# Nanobody edits against a rice HMA domain-containing protein

The target was an HMA domain-containing protein from Oryza.

Target sequence: MKQKIVIKACMPCDGCRSKALGVAAKADGVISMAITGDDKDRLEVVGVGVDVTCLVICLRKKVRYAEN

Starting nanobody, with both chains numbered sequentially: QVQLQESGGGLVQAGGSLTLSCAVSGLISSIDAVGWFRQAPGKEREFVAAIILSDGAAYYTDSVKGRFTISRDNAKNTVFLQMNSLKPEDTAVYYCAANRKSDILVYNYPESYNYWGQGTQVTVSS

A model of the two together, with the target as the first chain:
Amino acid sequence: MKQKIVIKACMPCDGCRSKALGVAAKADGVISMAITGDDKDRLEVVGVGVDVTCLVICLRKKVRYAEN
Amino acid sequence: QVQLQESGGGLVQAGGSLTLSCAVSGLISSIDAVGWFRQAPGKEREFVAAIILSDGAAYYTDSVKGRFTISRDNAKNTVFLQMNSLKPEDTAVYYCAANRKSDILVYNYPESYNYWGQGTQVTVSS
């Protein structure tokens, strides 16, 4: 069964967005992914059996919120 | 601080319609999205719909797509869930929820939401 997961993440630059896509591409069960939203701050992931907790943890490690 | 108050629940026959309202008060500028979740007896709380306040983007669980519409008013203090073509399976307590702005959020997971209403009962009879 496919699931769609919509994640907001702080991705202010092309490098950050590439890192986020890389994290999603390595996750088990991911079929497709895209950056969406007016500010390019949403990561939409379609997959089967995706461990969302693990995905979020990996994103937090690789994609950082700029302080101020 | 943010407070949420649901209204509009009730008893409706299958095929009918209801509109739920979620009045949002307090520090609304701190909120990224408002969502609706529901919990049927003996089941886990499940995602129904969410609206992102900054751009109006809406997301729905598959079982309600085409039947439910999430929206907000122009004053941006009230979020609505228009429920059409209701089925007995839609019977549940419906909760509105809001999340604080954050670096990472998962809009269709209840763990991402910081503020919750008390819930409103929707009962769909056959």

All structures and changes in binding came from computation, not measurement.

## I52S/Y109M

The first candidate, I52S/Y109M, gave a predicted gain and became the working design. In the binder's CDR2, I52 had rested against target R42, which the smaller serine only grazed. In CDR3, methionine took over the tyrosine's nonpolar contact with target V52. Binder D55 also gained a hydrogen bond to the backbone of target D38, while binder L105 stopped packing against target K8. Neither edit could be credited separately.

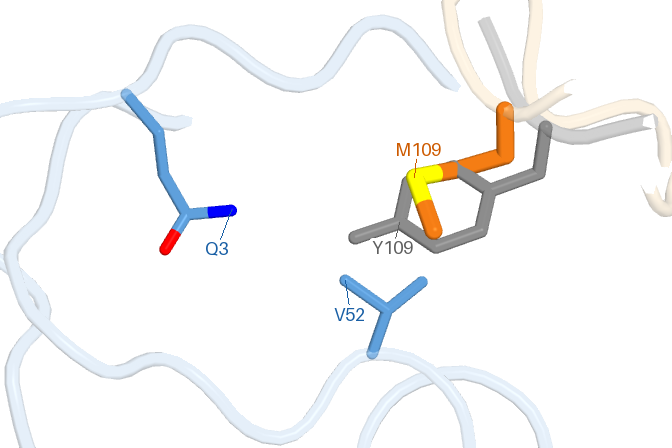
Y109M beside target Q3 and V52, with the old side chain in gray, the new one in orange and target residues in blue. Only one of the repeated predictions is pictured each time, with dashes for its possible hydrogen bonds; the text follows the consensus of the predictions, so the two can differ.

## D103Q/V106I

D103Q/V106I caused a large predicted loss and was dropped. Binder D103 had formed a salt bridge with target R60 and touched target Y65, while binder V106 had lain against target I7 and V52. The candidate could not be placed reliably on the target. Removing the charge or crowding the valine's site could have been responsible.

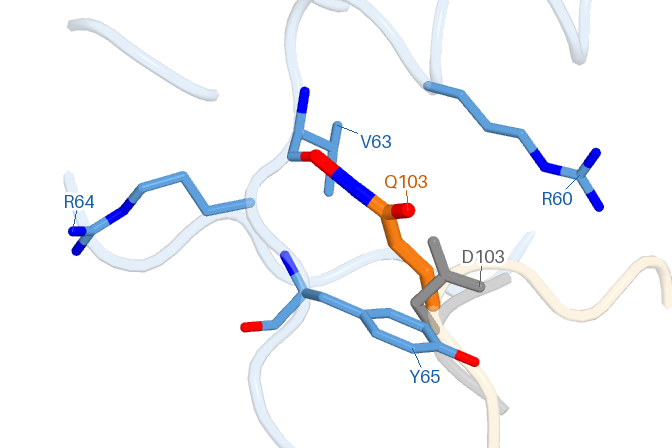
D103Q with target R60, V63, R64 and Y65.

## Y59F/L105G

Y59F/L105G was rejected after a large predicted loss, with no dependable binding geometry. Binder Y59 had covered target V6 and hydrogen-bonded to target R42, and phenylalanine lacked its hydroxyl. Binder L105 had paired its backbone with that of target K8. Glycine could make the same bond in principle, but its flexibility may have loosened the pairing.

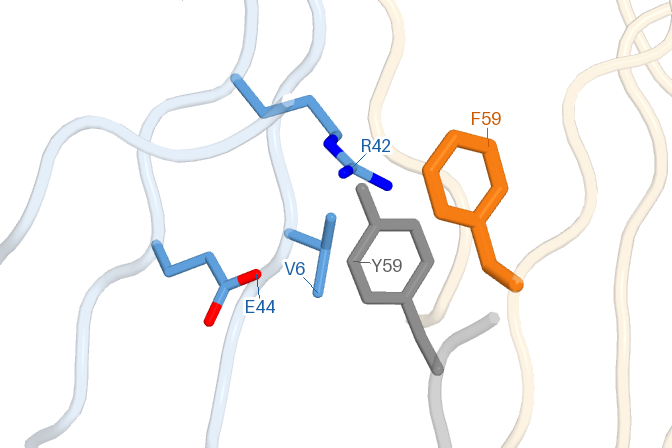
Y59F near target V6, R42 and E44.

## Y59H/S102G/I104F

A large predicted loss followed Y59H/S102G/I104F, so the working design stood. Histidine only brushed target V6 and R42, giving up the tyrosine's packing and hydrogen bond. Binder position 102 had no stable contact before or after. Binder I104 had touched target V56 and R60, and phenylalanine reached target I7, A9 and L59 as well. The wider contact may have been outweighed by a weaker CDR2 contact or a more flexible CDR3, or the ring may itself have fitted poorly.

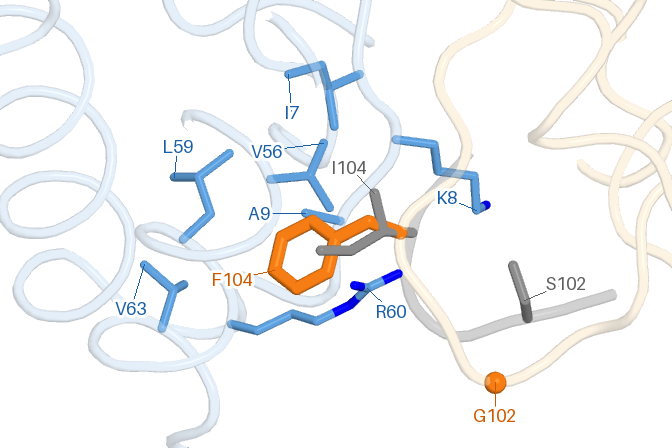
I104F and S102G with target residues including I7, A9, V56, L59 and R60.

## S29D/Y59W/M109Y/P110E

S29D/Y59W/M109Y/P110E produced a predicted gain, and all four edits were carried forward. Tryptophan lay across target V6 and R42, where its broad ring plausibly suited both the valine and the arginine's long side chain. The restored binder Y109 still met target V52, and binder positions 29 and 110 remained without lasting contacts. Elsewhere, binder I104 gained target L59, while binder D32 lost its salt bridge to target K8 and binder D55 its contacts with target D38. Tryptophan was a likely contributor, although it was not tested alone.

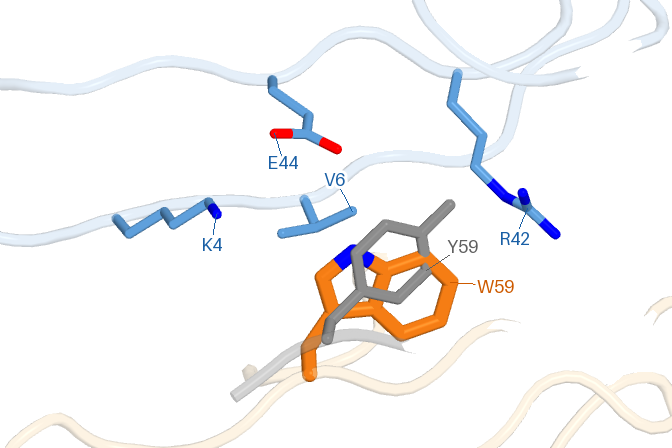
Y59W with target K4, V6, R42 and E44.

## I104F/V106W/Y109S

I104F/V106W/Y109S brought a large predicted loss and was discarded. Binder I104 had sat against target V56, L59 and R60, binder V106 against target I7 and V52, and binder Y109 against target V52. No trustworthy complex emerged. Two bulky rings may have overfilled this mostly nonpolar surface, while serine offered little to cover the valine.

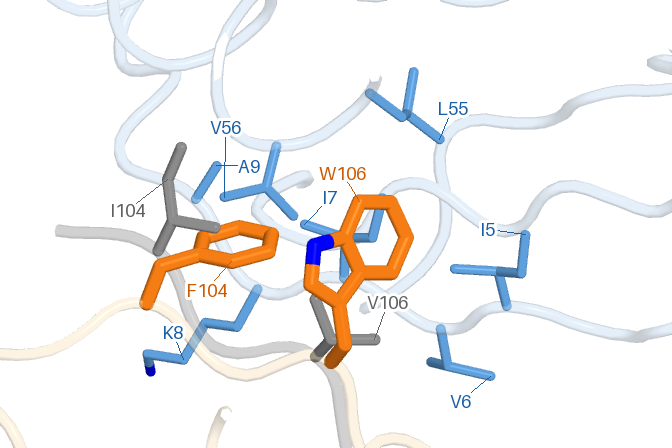
I104F and V106W laid onto the earlier design's pose, with target I5 through A9, L55 and V56.

## A33L/A58T/E111A

With A33L/A58T/E111A came a predicted gain and a new working design. None of the three original residues had held a steady contact. Binder L33 now grazed target K8, binder T58 made a backbone hydrogen bond to target R42, and binder A111 stayed unengaged. The charge pairing also shifted: binder D32 regained its salt bridge with target K8, and binder D55 switched from target R42 to K8. Two carboxylates around that lysine may have helped, although D55 also came near the like-charged target D39.

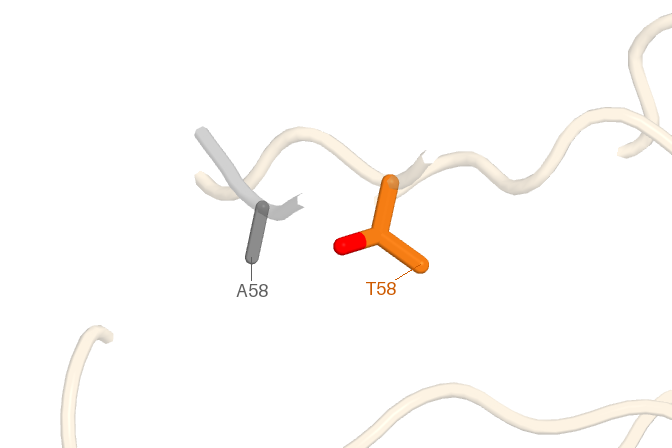
A58T, with no target residue close enough to be drawn.

## S54P

The single edit S54P led to a large predicted loss and was not kept. Binder S54 had made only slight contact with target K8, yet the candidate had no reliable placement. So small a contact hardly explained the result. More probably, proline's restricted backbone and missing amide hydrogen disturbed the shape of CDR2.

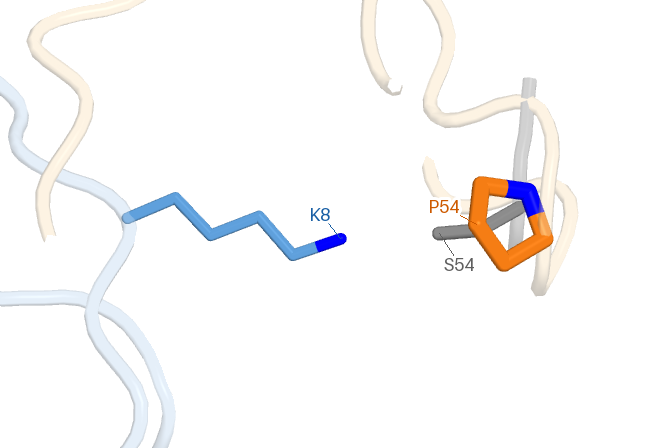
S54P beside target K8.

## T58E

T58E left predicted binding essentially unchanged, and the working design retained threonine. Both residues made a backbone hydrogen bond to target R42. Such a bond need not depend on the side chain, which may be why the added negative charge brought no benefit.

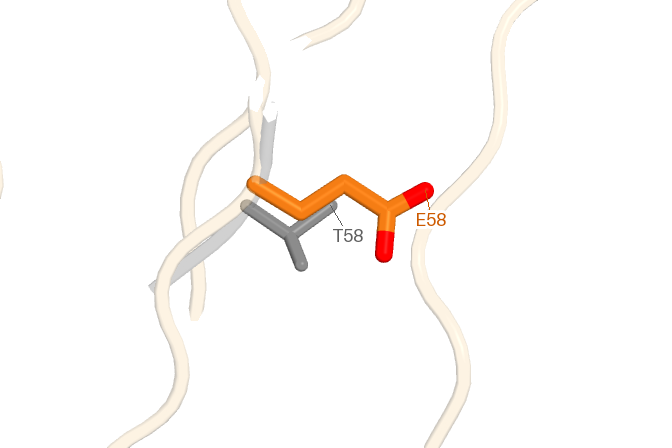
T58E, with no target residue within drawing distance.

## L33F/S52F/D103R/I104L

L33F/S52F/D103R/I104L suffered a large predicted loss and was set aside. Binder S52 had touched target K8, as had binder L33 more lightly, and binder D103 had paired backbones with target C10. Binder I104 had nestled among target A9, V56, L59, R60 and V63. The new complex was too uncertain to interpret. Possible causes included aromatic crowding at the lysine, repulsion between the new arginine and target R60, and leucine's different branching.

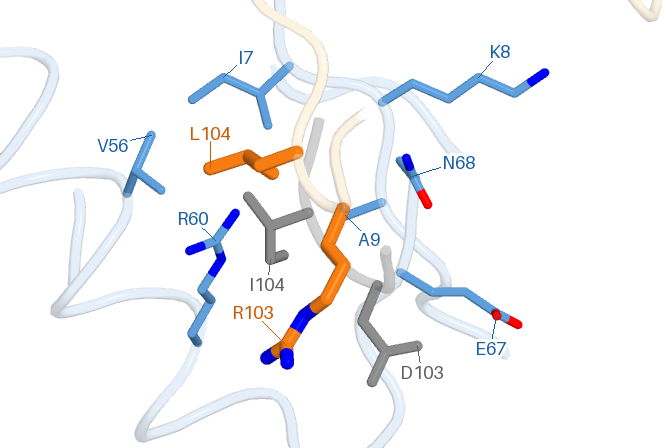
I104L and D103R with target residues including A9, V56, R60 and E67.

## D103F/L105F

For D103F/L105F the predicted loss was large, and neither edit was retained. Binder D103 and L105 had formed main-chain hydrogen bonds with target C10 and K8, respectively, and the leucine had also leaned on that lysine. The candidate found no convincing orientation, perhaps because two rings hindered the close approach needed for backbone pairing.

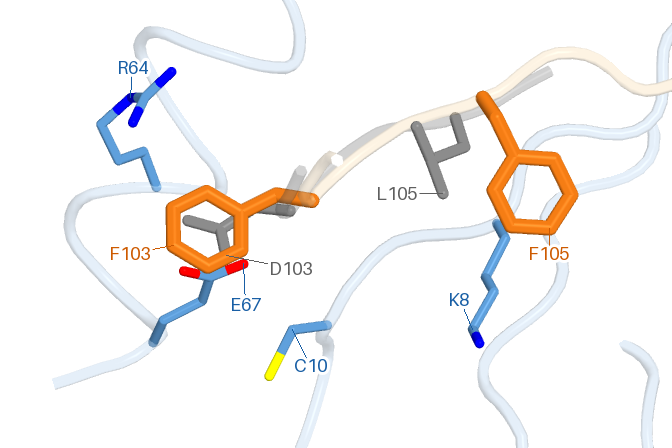
D103F and L105F with target K8, C10, R64 and E67.

## S54Y/T58V/Y107T/Y109E

S54Y/T58V/Y107T/Y109E resulted in a large predicted loss, leaving the working design in place. Binder Y107 had paired backbones with target V6 and spread over target V6, I7 and K8, while binder Y109 had covered target V52. Binder S54 had skimmed target K8, and binder T58 had bonded to target R42. No credible complex was obtained. Trading two aromatic rings for a short side chain and a charged one probably removed useful packing, though the CDR2 edits may have contributed.

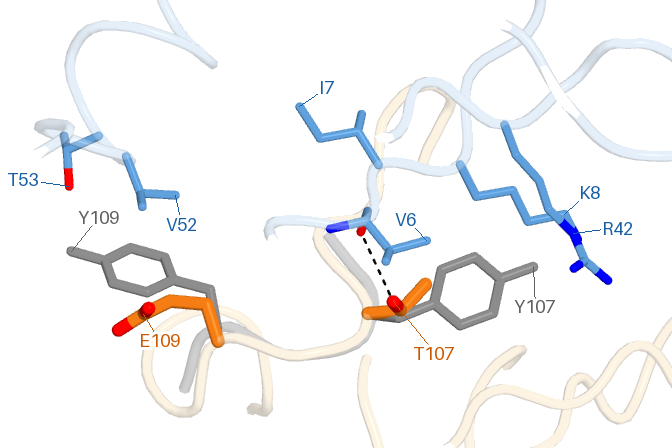
Y107T and Y109E with target V6, I7, K8, R42, V52 and T53.

## L33G/T58A/L105I/N108F

The candidate L33G/T58A/L105I/N108F showed a large predicted loss and went no further. Binder N108 had hydrogen-bonded to the backbone of target K4 and V6, which a phenylalanine side chain could not do. Binder L105 had paired with and rested on target K8, binder L33 had grazed that lysine, and binder T58 had bonded to target R42. Losing the asparagine's amide was a plausible cause, but the candidate's position on the target remained unresolved.

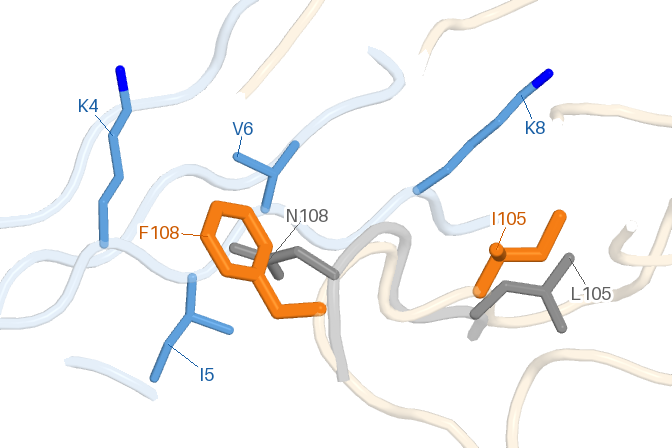
N108F and L105I near target K4, I5, V6 and K8.

## S52V/N99E/N108Q

S52V/N99E/N108Q incurred a large predicted loss and was not adopted. Valine preserved the serine's contact with target K8, and binder E99 lightly touched target R60 where asparagine had had no steady partner. Glutamine kept the hydrogen bonds to the backbone of target K4 and V6 and added packing against target I5. These local contacts did not explain the loss. Elsewhere, binder D32 lost its salt bridge to target K8 and binder Y107 its contact with target I7, suggesting that the larger side chains had shifted their neighbors.

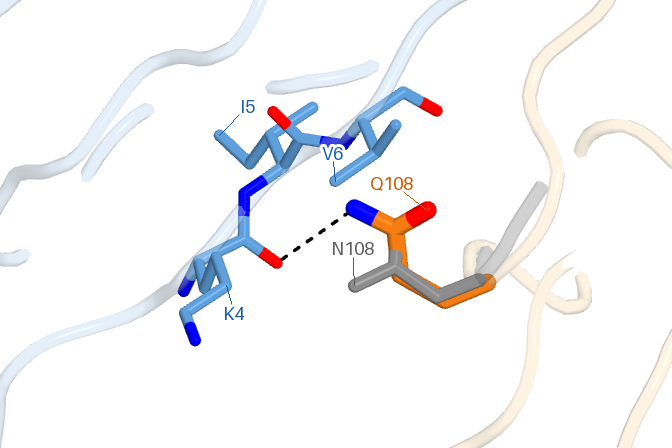
N108Q alongside target K4, I5 and V6.

## N99E

On its own, N99E yielded a predicted gain and entered the working design. Neither residue contacted the target consistently, so direct contacts offered no explanation, though longer-range attraction to the target's basic residues was possible. The result pointed to S52V, N108Q or the combination of edits as the source of the preceding loss.

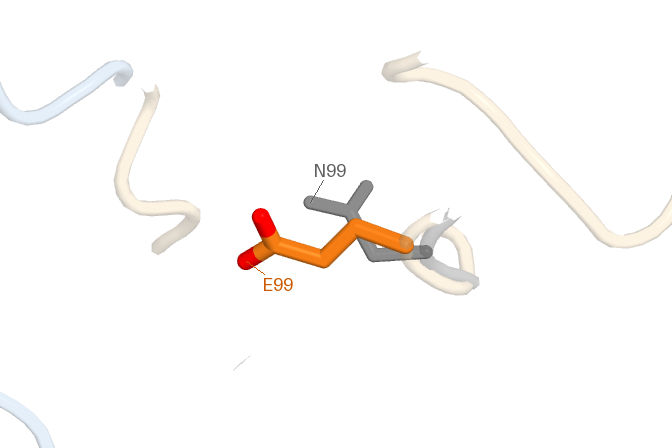
N99E, with no target residue near enough to appear.

## D32N/S102A/I104V

D32N/S102A/I104V was about neutral for predicted binding and was not carried forward. The salt bridge from binder D32 to target K8 and the hydrogen bond from binder S102 to target R60 both dwindled to glancing contacts. Valine lost the isoleucine's reach to target A9 but kept target V56, L59 and R60, including the backbone hydrogen bond to the arginine. The two lost polar interactions thus seemed dispensable here, unless the edits offset one another.

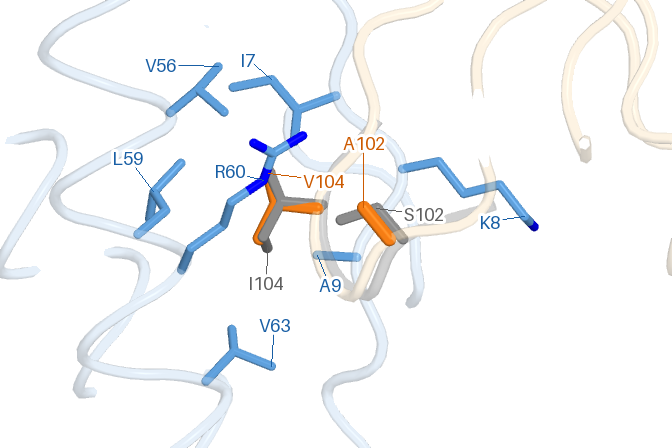
I104V and S102A with target residues including A9, V56, L59 and R60.

## Final design: S29D/A33L/I52S/A58T/Y59W/N99E/P110E/E111A

The best design overall was the one completed by N99E alone. It showed a large predicted gain over the starting nanobody, and its interface was modelled with confidence.

Final sequence: QVQLQESGGGLVQAGGSLTLSCAVSGLIDSIDLVGWFRQAPGKEREFVAAISLSDGATWYTDSVKGRFTISRDNAKNTVFLQMNSLKPEDTAVYYCAAERKSDILVYNYEASYNYWGQGTQVTVSS

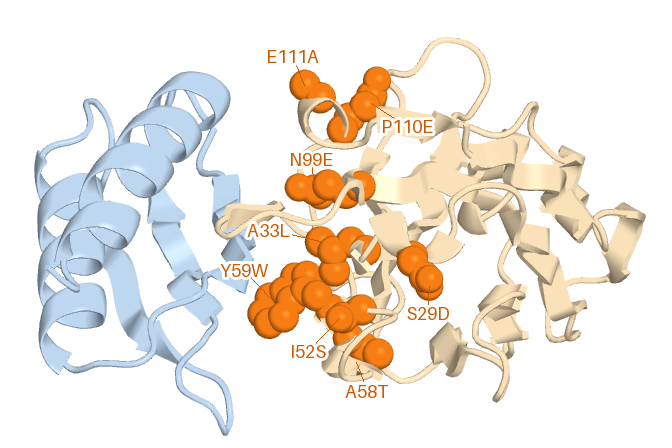
The whole final complex, with the target in pale blue, the binder in pale orange and side chains that differ from the start as orange spheres.

The predictions favored a CDR3 running along the target's strand, with binder D103, L105 and Y107 paired backbone to backbone with target C10, K8 and V6. They also favored a compact amide at binder 108 to bond with the backbone of target K4 and V6. Against the target's helix, they favored a branched aliphatic residue at binder 104, either isoleucine or valine, and a sizeable, mostly nonpolar one at binder 109, either tyrosine or methionine.

Outside CDR3, the preferred design placed a broad aromatic ring at binder 59 over target V6 and R42, next to a backbone hydrogen bond from binder 58, which accepted threonine or glutamate. Acidic binder residues 32 and 55 met target K8, although the charge at 32 appeared optional.

The clearest thing to avoid was proline at binder 54. The predictions also disfavored candidates that replaced binder D103, L105, Y107 or N108, enlarged I104 or V106, or put serine or glutamate at 109, though these changes were only tested alongside others. Overall, they favored preserving CDR3's backbone pairing and close nonpolar fit over adding bulk to it.